Scientist: The target is a carrier domain-containing protein from Streptomyces.

Target sequence: MIQATGRTELPEPLVALLVHHLDMPVSRSRVTPEATFESLGMDSLALRELVVAAEDEFGVVLPDAALDLSPASTLGEAARAFCDAS

Starting nanobody (both chains numbered sequentially): QVQLVESGGGSAQPGGSLRLSCAVSGSTVSKVSVGWFRQAPGKQRELVARISSKRGHTNYADSVKGRFTISRDNGWNTVYLQSNSLKPEDSAVYYCNVRKFDRERYESEKYWGQGTQVTVSS

Modelled complex:
Amino acid sequence: MIQATGRTELPEPLVALLVHHLDMPVSRSRVTPEATFESLGMDSLALRELVVAAEDEFGVVLPDAALDLSPASTLGEAARAFCDAS
Amino acid sequence: QVQLVESGGGSAQPGGSLRLSCAVSGSTVSKVSVGWFRQAPGKQRELVARISSKRGHTNYADSVKGRFTISRDNGWNTVYLQSNSLKPEDSAVYYCNVRKFDRERYESEKYWGQGTQVTVSS
């Protein structure tokens, strides 16, 4: 699957987890490819929760490189892991 | 409707242990994500530990890693937080939280218990 650069390039599963599922509310308007996890208020624990939820709810098994994600990583970087793993 | 009953709180000495229980009704415990949160007076509520719905992956806050263990008993439909090596800083009201993701609607249901007090003497 090829994702074009644009305002909706983030995968819907990732957006749904961030906006609806995790413990902290995240406004959909703040969920952009350029945003960092820390800019959304997410620390390392919240990021680990996102990774687990992605696998648990959508069957997305992230590669070892996804373990290098940090709160300073962008949502766009995480989105590539979702696409490559599927 | 999912309902939660926390128990197991109380007083402990530093270095002591308590086991918190969260009995879940209205859903099978393995089909939901269960977390323990805590809130001390004047502080924000914080996640302590969570166990995922299907695979049972666990995550812990750094402040409790190595001392607290979250586990799930499907036979009793209950989640436990075994809290060892307790410190005065662990004193708080502990809340059980259930989180159920509806993949078809892309929505999440979230439920909270009433809380159980943990007090570790200084």

Colleague: Nothing here is measured; all structures and outcomes are computed predictions.

Scientist: The first candidate is K54R/K110R. In the binder, CDR2's Lys54 hydrogen-bonds to target Asp56, and CDR3's Lys110 to the target's Leu22 backbone. Does this compromise predicted binding?

Colleague: Yes, so the starting design remains the parent. Arg54 loses its backbone's bond to Asp56, Arg110 shifts to target His20, and binder Phe37 leaves target Asp23. The charges are unchanged, so geometry may be responsible.

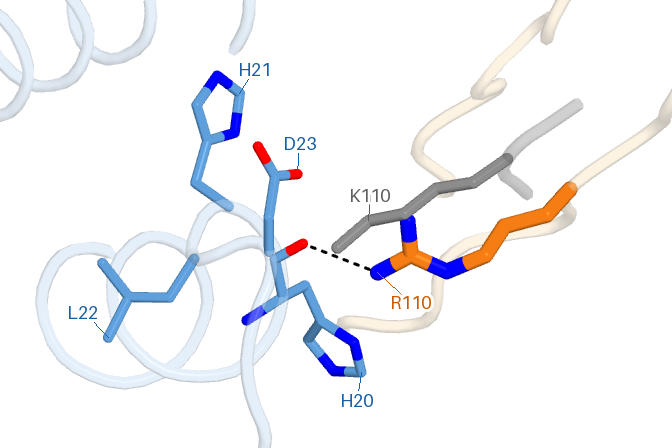
K110R near target His20, His21, Leu22 and Asp23, with the old side chain gray, the new orange and target residues blue. Here and below, any dashes link polar atoms that lie close in one sampled model; the text follows the consensus of the predictions, so the two can differ.

Scientist: How would binding shift with S53K/F101R/S108N? Ser53 hydrogen-bonds to target Asp56, Phe101 rests against target His21, Glu57 and Phe58, and Ser108 bonds to His21.

Colleague: It is predicted to weaken. Lys53 still reaches Asp56, but Asn108 has no steady partner and Arg101 keeps only a salt bridge to Glu57, probably a poor trade for aromatic packing.

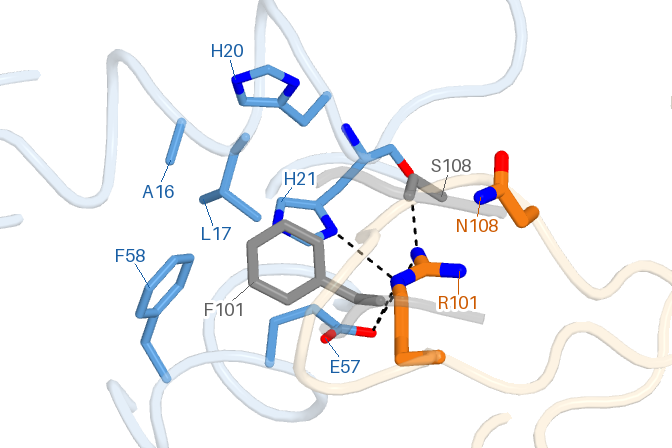
F101R/S108N near target His21, Glu57 and Phe58.

Scientist: Where does R50F/E107R stand against the parent? Arg50 in CDR2 forms salt bridges with target Asp23 and Glu49, while Glu107 in CDR3 grazes target His20.

Colleague: Far behind, with no reliable complex predicted. Phenylalanine cannot pair with those acids, a plausible cause, though Arg107 may contribute.

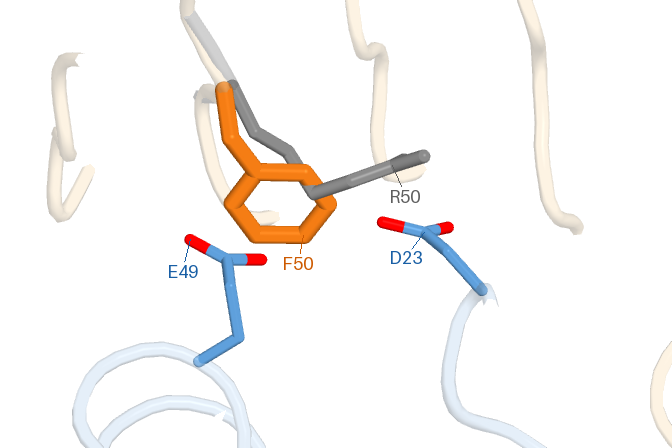
R50F, overlaid on the parent's pose, near target Asp23 and Glu49.

Scientist: Does the binder attach better after S53T/Y106F? Ser53 bonds to target Asp56, and Tyr106 in CDR3 lies against target Glu12, Ala16 and Phe58.

Colleague: No, less well in the model. Thr53 keeps the hydrogen bonds, but Phe106 only brushes target Glu12 and His20, so lost packing may be the cost.

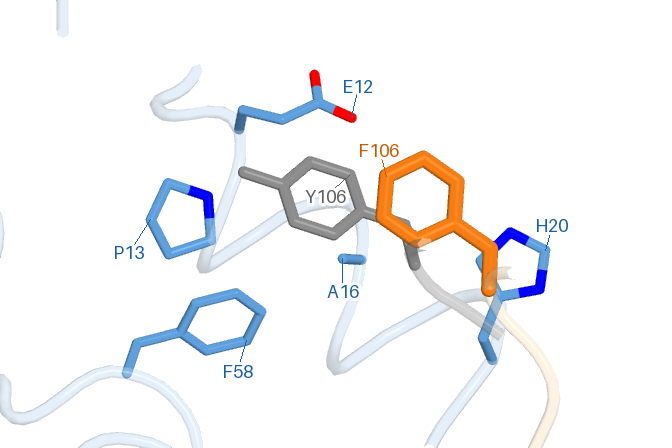
Y106F near target Glu12, Ala16, His20 and Phe58.

Scientist: Does K54R/R55Y/H57R, all in CDR2, compromise binding? Lys54 bonds to target Asp56, Arg55 pairs with target Glu55, and His57 touches target Val52.

Colleague: No, it is a predicted improvement and becomes the parent. Arg57 takes over the Glu55 salt bridge while still touching Val52. Tyr55 leans on Glu55 and bonds to Asp56 through its backbone, and Arg54 and binder Ser52 settle against Asp56. The loop seems to gain packing without sacrificing charge pairing, though no single mutation can be credited.

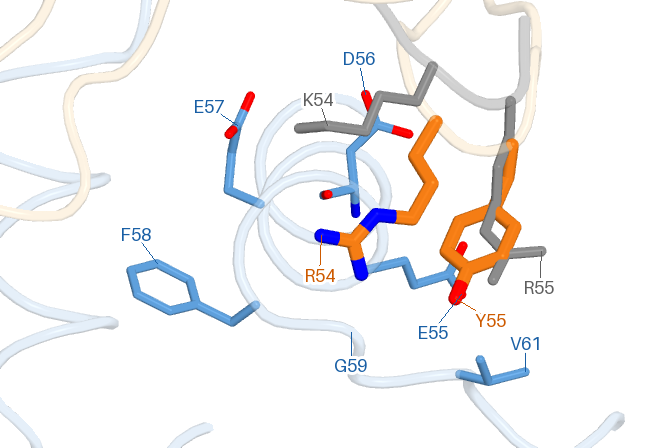
K54R/R55Y near target Glu55, Asp56 and Val61.

Scientist: How would binding shift with Y55V/R57K/F101Y? Tyr55 and Arg57 both engage target Glu55, and Phe101 now sits among target Ala16, Leu17, His21, Glu57 and Phe58.

Colleague: It is expected to weaken sharply, and no dependable arrangement emerges. Valine offers less surface, lysine has fewer hydrogen-bond donors, and Tyr101 brings a hydroxyl into a partly greasy pocket. Any could matter.

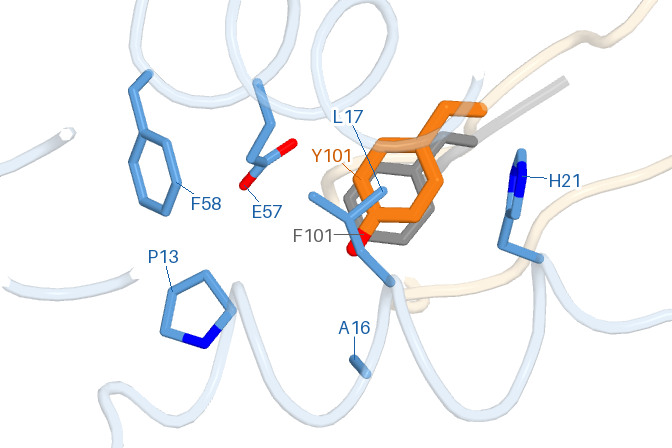
F101Y near target Ala16, Leu17, His21 and Phe58.

Scientist: Where does N59Y/F101Y/Y106F stand? Asn59 in CDR2 hydrogen-bonds to target Arg48 and Glu49, Phe101 occupies its pocket, and Tyr106 covers target Glu12, Ala16 and Phe58.

Colleague: Far behind in the prediction, with its placement uncertain. F101Y and Y106F each appear in an earlier setback, and a ring at 59 may be too bulky.

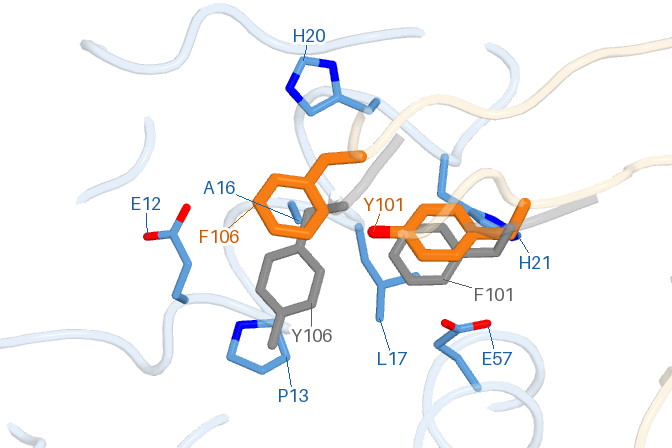
F101Y/Y106F near target Glu12, Ala16, Leu17 and His21.

Scientist: Does it attach better after F101H/R103N? Beside Phe101's pocket, Arg103 forms a salt bridge and a hydrogen bond with target Glu57.

Colleague: No, much less well by prediction, with no convincing fit. Histidine is more polar than phenylalanine and asparagine is uncharged, so both contacts may suffer.

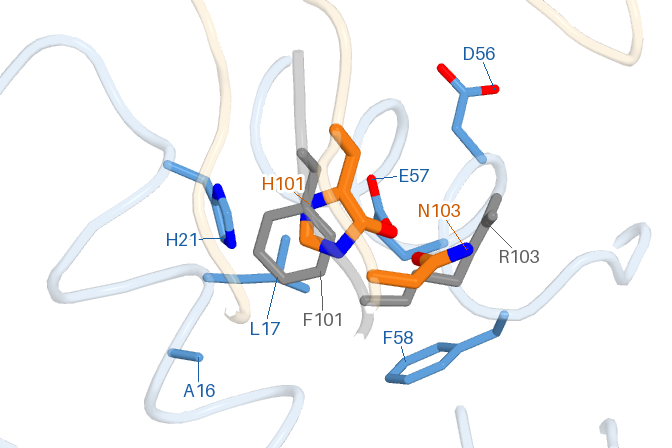
F101H/R103N near target Leu17, His21, Glu57 and Phe58.

Scientist: Does S52W/Y55S/N59E compromise binding? Ser52 bonds to target Asp56, Tyr55 leans on target Glu55, and Asn59 bonds to target Arg48 and Glu49.

Colleague: Yes, severely in the model, which cannot place it reliably. Tryptophan may crowd the loop, Ser55 lacks the ring, and Glu59 could repel Glu49.

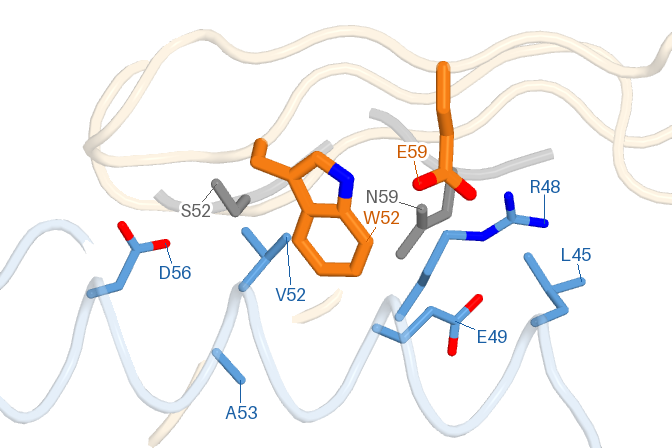
S52W/N59E near target Arg48, Glu49 and Asp56.

Scientist: How would binding shift with F101M/R103G? Phe101 nestles by target Leu17 and Phe58, and Arg103 pairs with target Glu57.

Colleague: It would likely weaken greatly; the predicted docking is unresolved. Methionine is hydrophobic but lacks a flat ring, while glycine removes the salt bridge and may loosen CDR3.

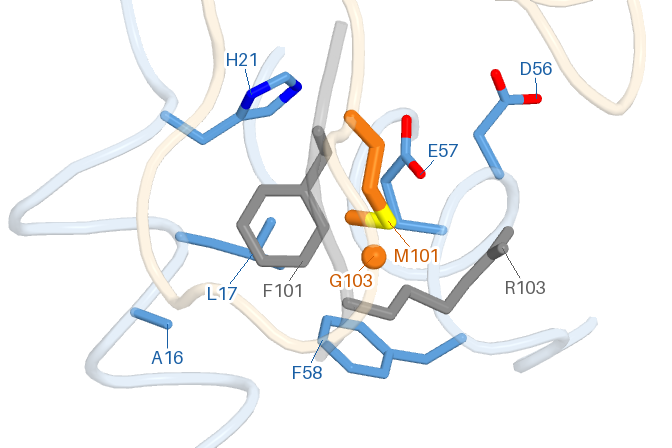
F101M/R103G, overlaid on the parent's pose, near target Leu17, Glu57 and Phe58.

Scientist: Where does R50S/S52Q/E107K stand? Arg50 bridges target Asp23 and Glu49, Ser52 bonds to target Asp56, and Glu107 skims target His20.

Colleague: Far behind, with no trustworthy modelled complex. Losing Arg50's charge is again a suspect, but so are a larger residue at 52 and the charge reversal at 107.

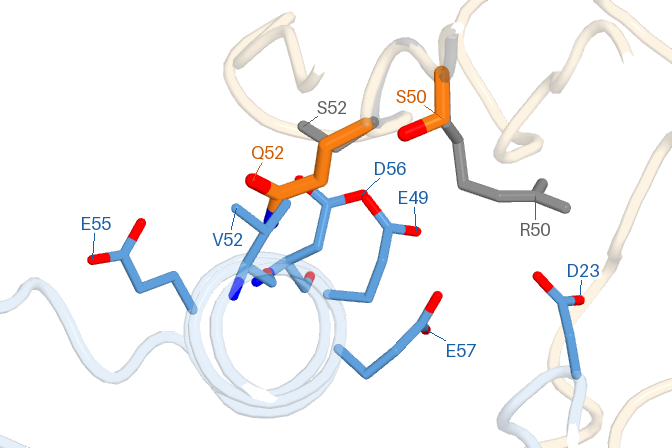
R50S/S52Q, overlaid on the parent's pose, near target Asp23, Glu49 and Asp56.

Scientist: Does it attach better after Y55A/R99T? Tyr55 contacts target Glu55 and Asp56, while Arg99 in CDR3 touches target His21 and pairs with target Asp23 and Glu49.

Colleague: No, it is predicted to attach far less well, without a clear orientation. Both side chains shrink, probably giving up packing in two loops at once.

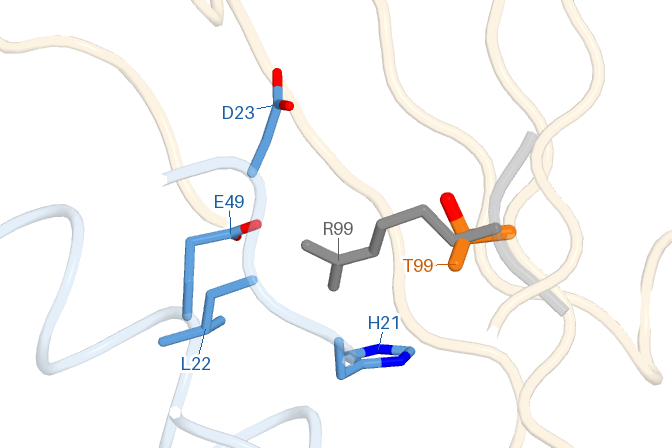
R99T near target His21, Asp23 and Glu49.

Scientist: Does R50T/S53P/F101R compromise binding? Arg50 pairs with target Asp23 and Glu49, Ser53 bonds to target Asp56, and Phe101 sits against target Leu17 and Phe58.

Colleague: Yes, heavily; the prediction yields no credible fit. Threonine is uncharged, proline lacks both a hydroxyl and a backbone NH, and Arg101 puts charge by hydrophobic residues, so three contacts are at risk.

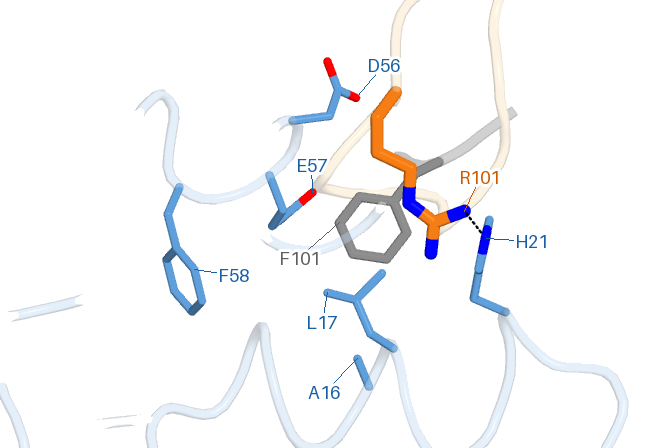
F101R near target Leu17, His21, Glu57 and Phe58.

Scientist: How would binding shift with S52T/K100R/E107R? Ser52 bonds to target Asp56, Lys100 has no steady partner, and Glu107 just reaches target His20.

Colleague: It is expected to drop steeply, with no settled binding mode. The contacts don't readily explain so large an effect.

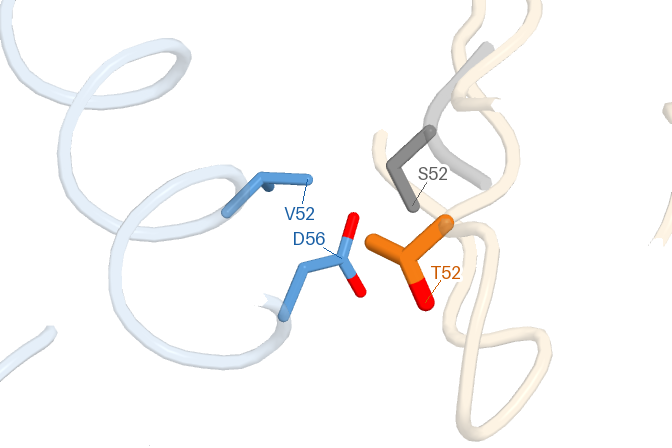
S52T near target Val52 and Asp56.

Scientist: Where does Y55R/K110R stand? Tyr55 contacts target Glu55 and Asp56, and Lys110 bonds to the backbone of target His21 and Leu22.

Colleague: Far behind in the model. Arg55 touches target Val61 instead, Arg110 only grazes target His20, and binder Ser52 and Ser108 lose packing. With Arg57 nearby, restoring Arg55 may concentrate too much charge, though K110R also features in an earlier loss.

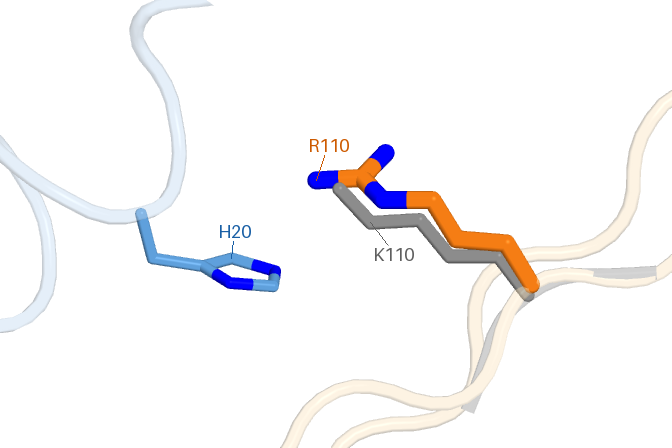
K110R near target His20, with the parent overlaid on the new pose.

Scientist: Does it attach better after S52R/R57F/S108Q? Ser52 bonds to target Asp56, Arg57 engages target Val52 and Glu55, and Ser108 bonds to target His21.

Colleague: No, much less well, and its predicted position is unreliable. Phe57 cannot form the salt bridge, and longer side chains may not fit where the serines sit.

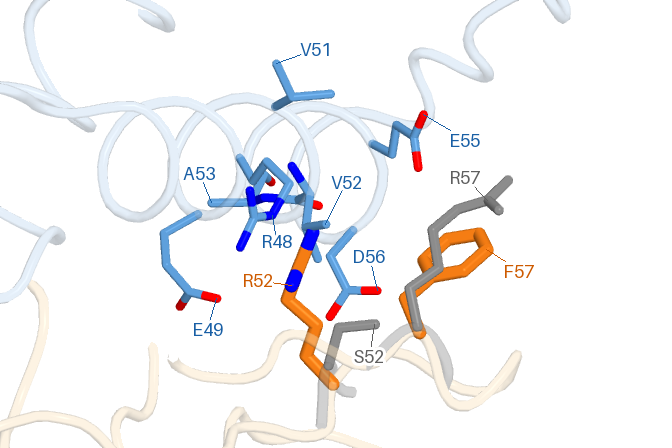
S52R/R57F, overlaid on the parent's pose, near target Val52, Glu55 and Asp56.

Scientist: Does N59L/Y106L compromise binding? Asn59 hydrogen-bonds to target Arg48 and Glu49, and Tyr106 lies against target Glu12, Ala16 and Phe58.

Colleague: No, it improves predicted binding and becomes the parent. Leu59 rests on Arg48 and Glu49 and also reaches target Val52, while Leu106 keeps Glu12 and Ala16. Binder Arg54 gains contacts with target Glu55 and Gly59, although binder Ser52 leaves target Asp56. Nonpolar packing along the helix may outweigh the lost hydrogen bonds, but neither leucine is tested alone.

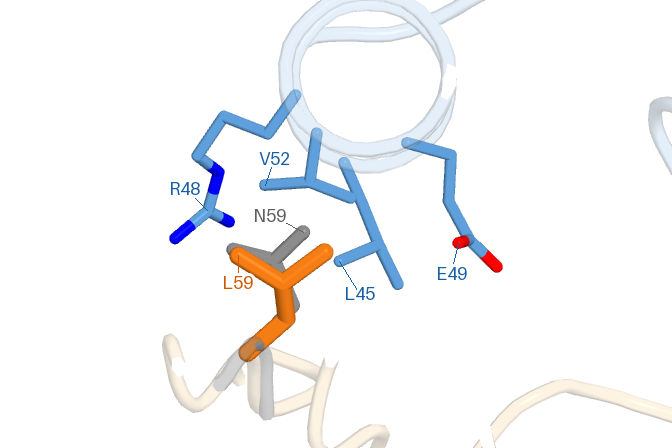
N59L near target Arg48, Glu49 and Val52.

Scientist: How would binding shift with S53A/R99L/E104D? Ser53 bonds to target Asp56, Arg99 engages target His21 and Glu49, and Glu104 has no steady partner.

Colleague: It would probably not shift, according to the model, so the parent stays. Ala53 keeps the backbone bond, Leu99 still touches His21, and Asp104 remains free. Binder Tyr55 gains contacts as Arg54 and Arg57 lose some. Ser53's hydroxyl and Arg99's charge seem dispensable here.

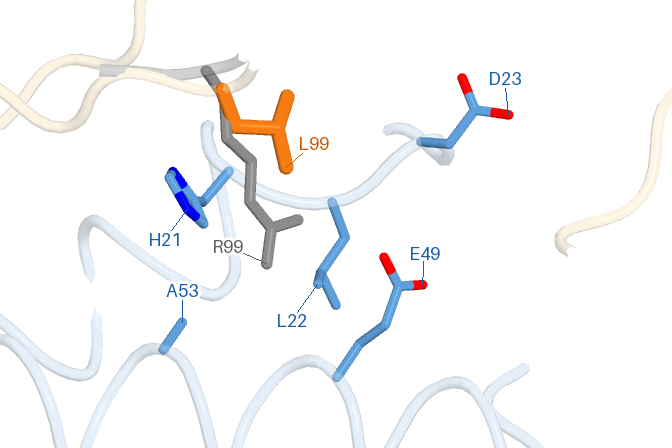
R99L near target His21, Asp23 and Glu49.

Scientist: Which design is best overall?

Colleague: The one carrying K54R/R55Y/H57R/N59L/Y106L. It is predicted to bind far better than the start, with moderate confidence in the interface.

Its sequence: QVQLVESGGGSAQPGGSLRLSCAVSGSTVSKVSVGWFRQAPGKQRELVARISSRYGRTLYADSVKGRFTISRDNGWNTVYLQSNSLKPEDSAVYYCNVRKFDRERLESEKYWGQGTQVTVSS

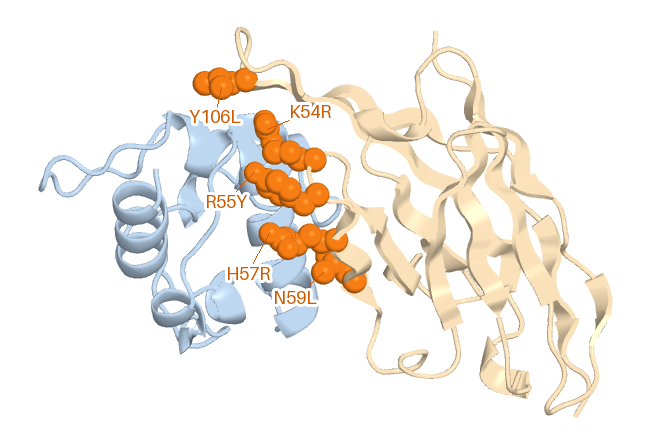
The final complex, with the target pale blue, the binder pale orange and side chains that differ from the start as orange spheres.

Scientist: What does this target want from a binder?

Colleague: The predictions favor positive charges placed at particular acids: binder Arg50 at target Glu49, Arg57 at target Glu55, and Lys110 near target Asp23. Binder residues 53 and 54 hold target Asp56 through backbone hydrogen bonds, with Ser52 staying small beside them.

They also favor close packing: binder Phe101 among target Ala16, Leu17, His21 and Phe58, Tyr55 against target Glu55 and Val61, Leu59 by target Val52, and Leu106 by Ala16. Target His21 is covered by binder Ser108 and by arginine or leucine at 99.

They disfavor replacing Arg50, Phe101 or Tyr55, enlarging Ser52, and adding positive charge indiscriminately, as at 107. Every candidate combines mutations, so these preferences remain inferences.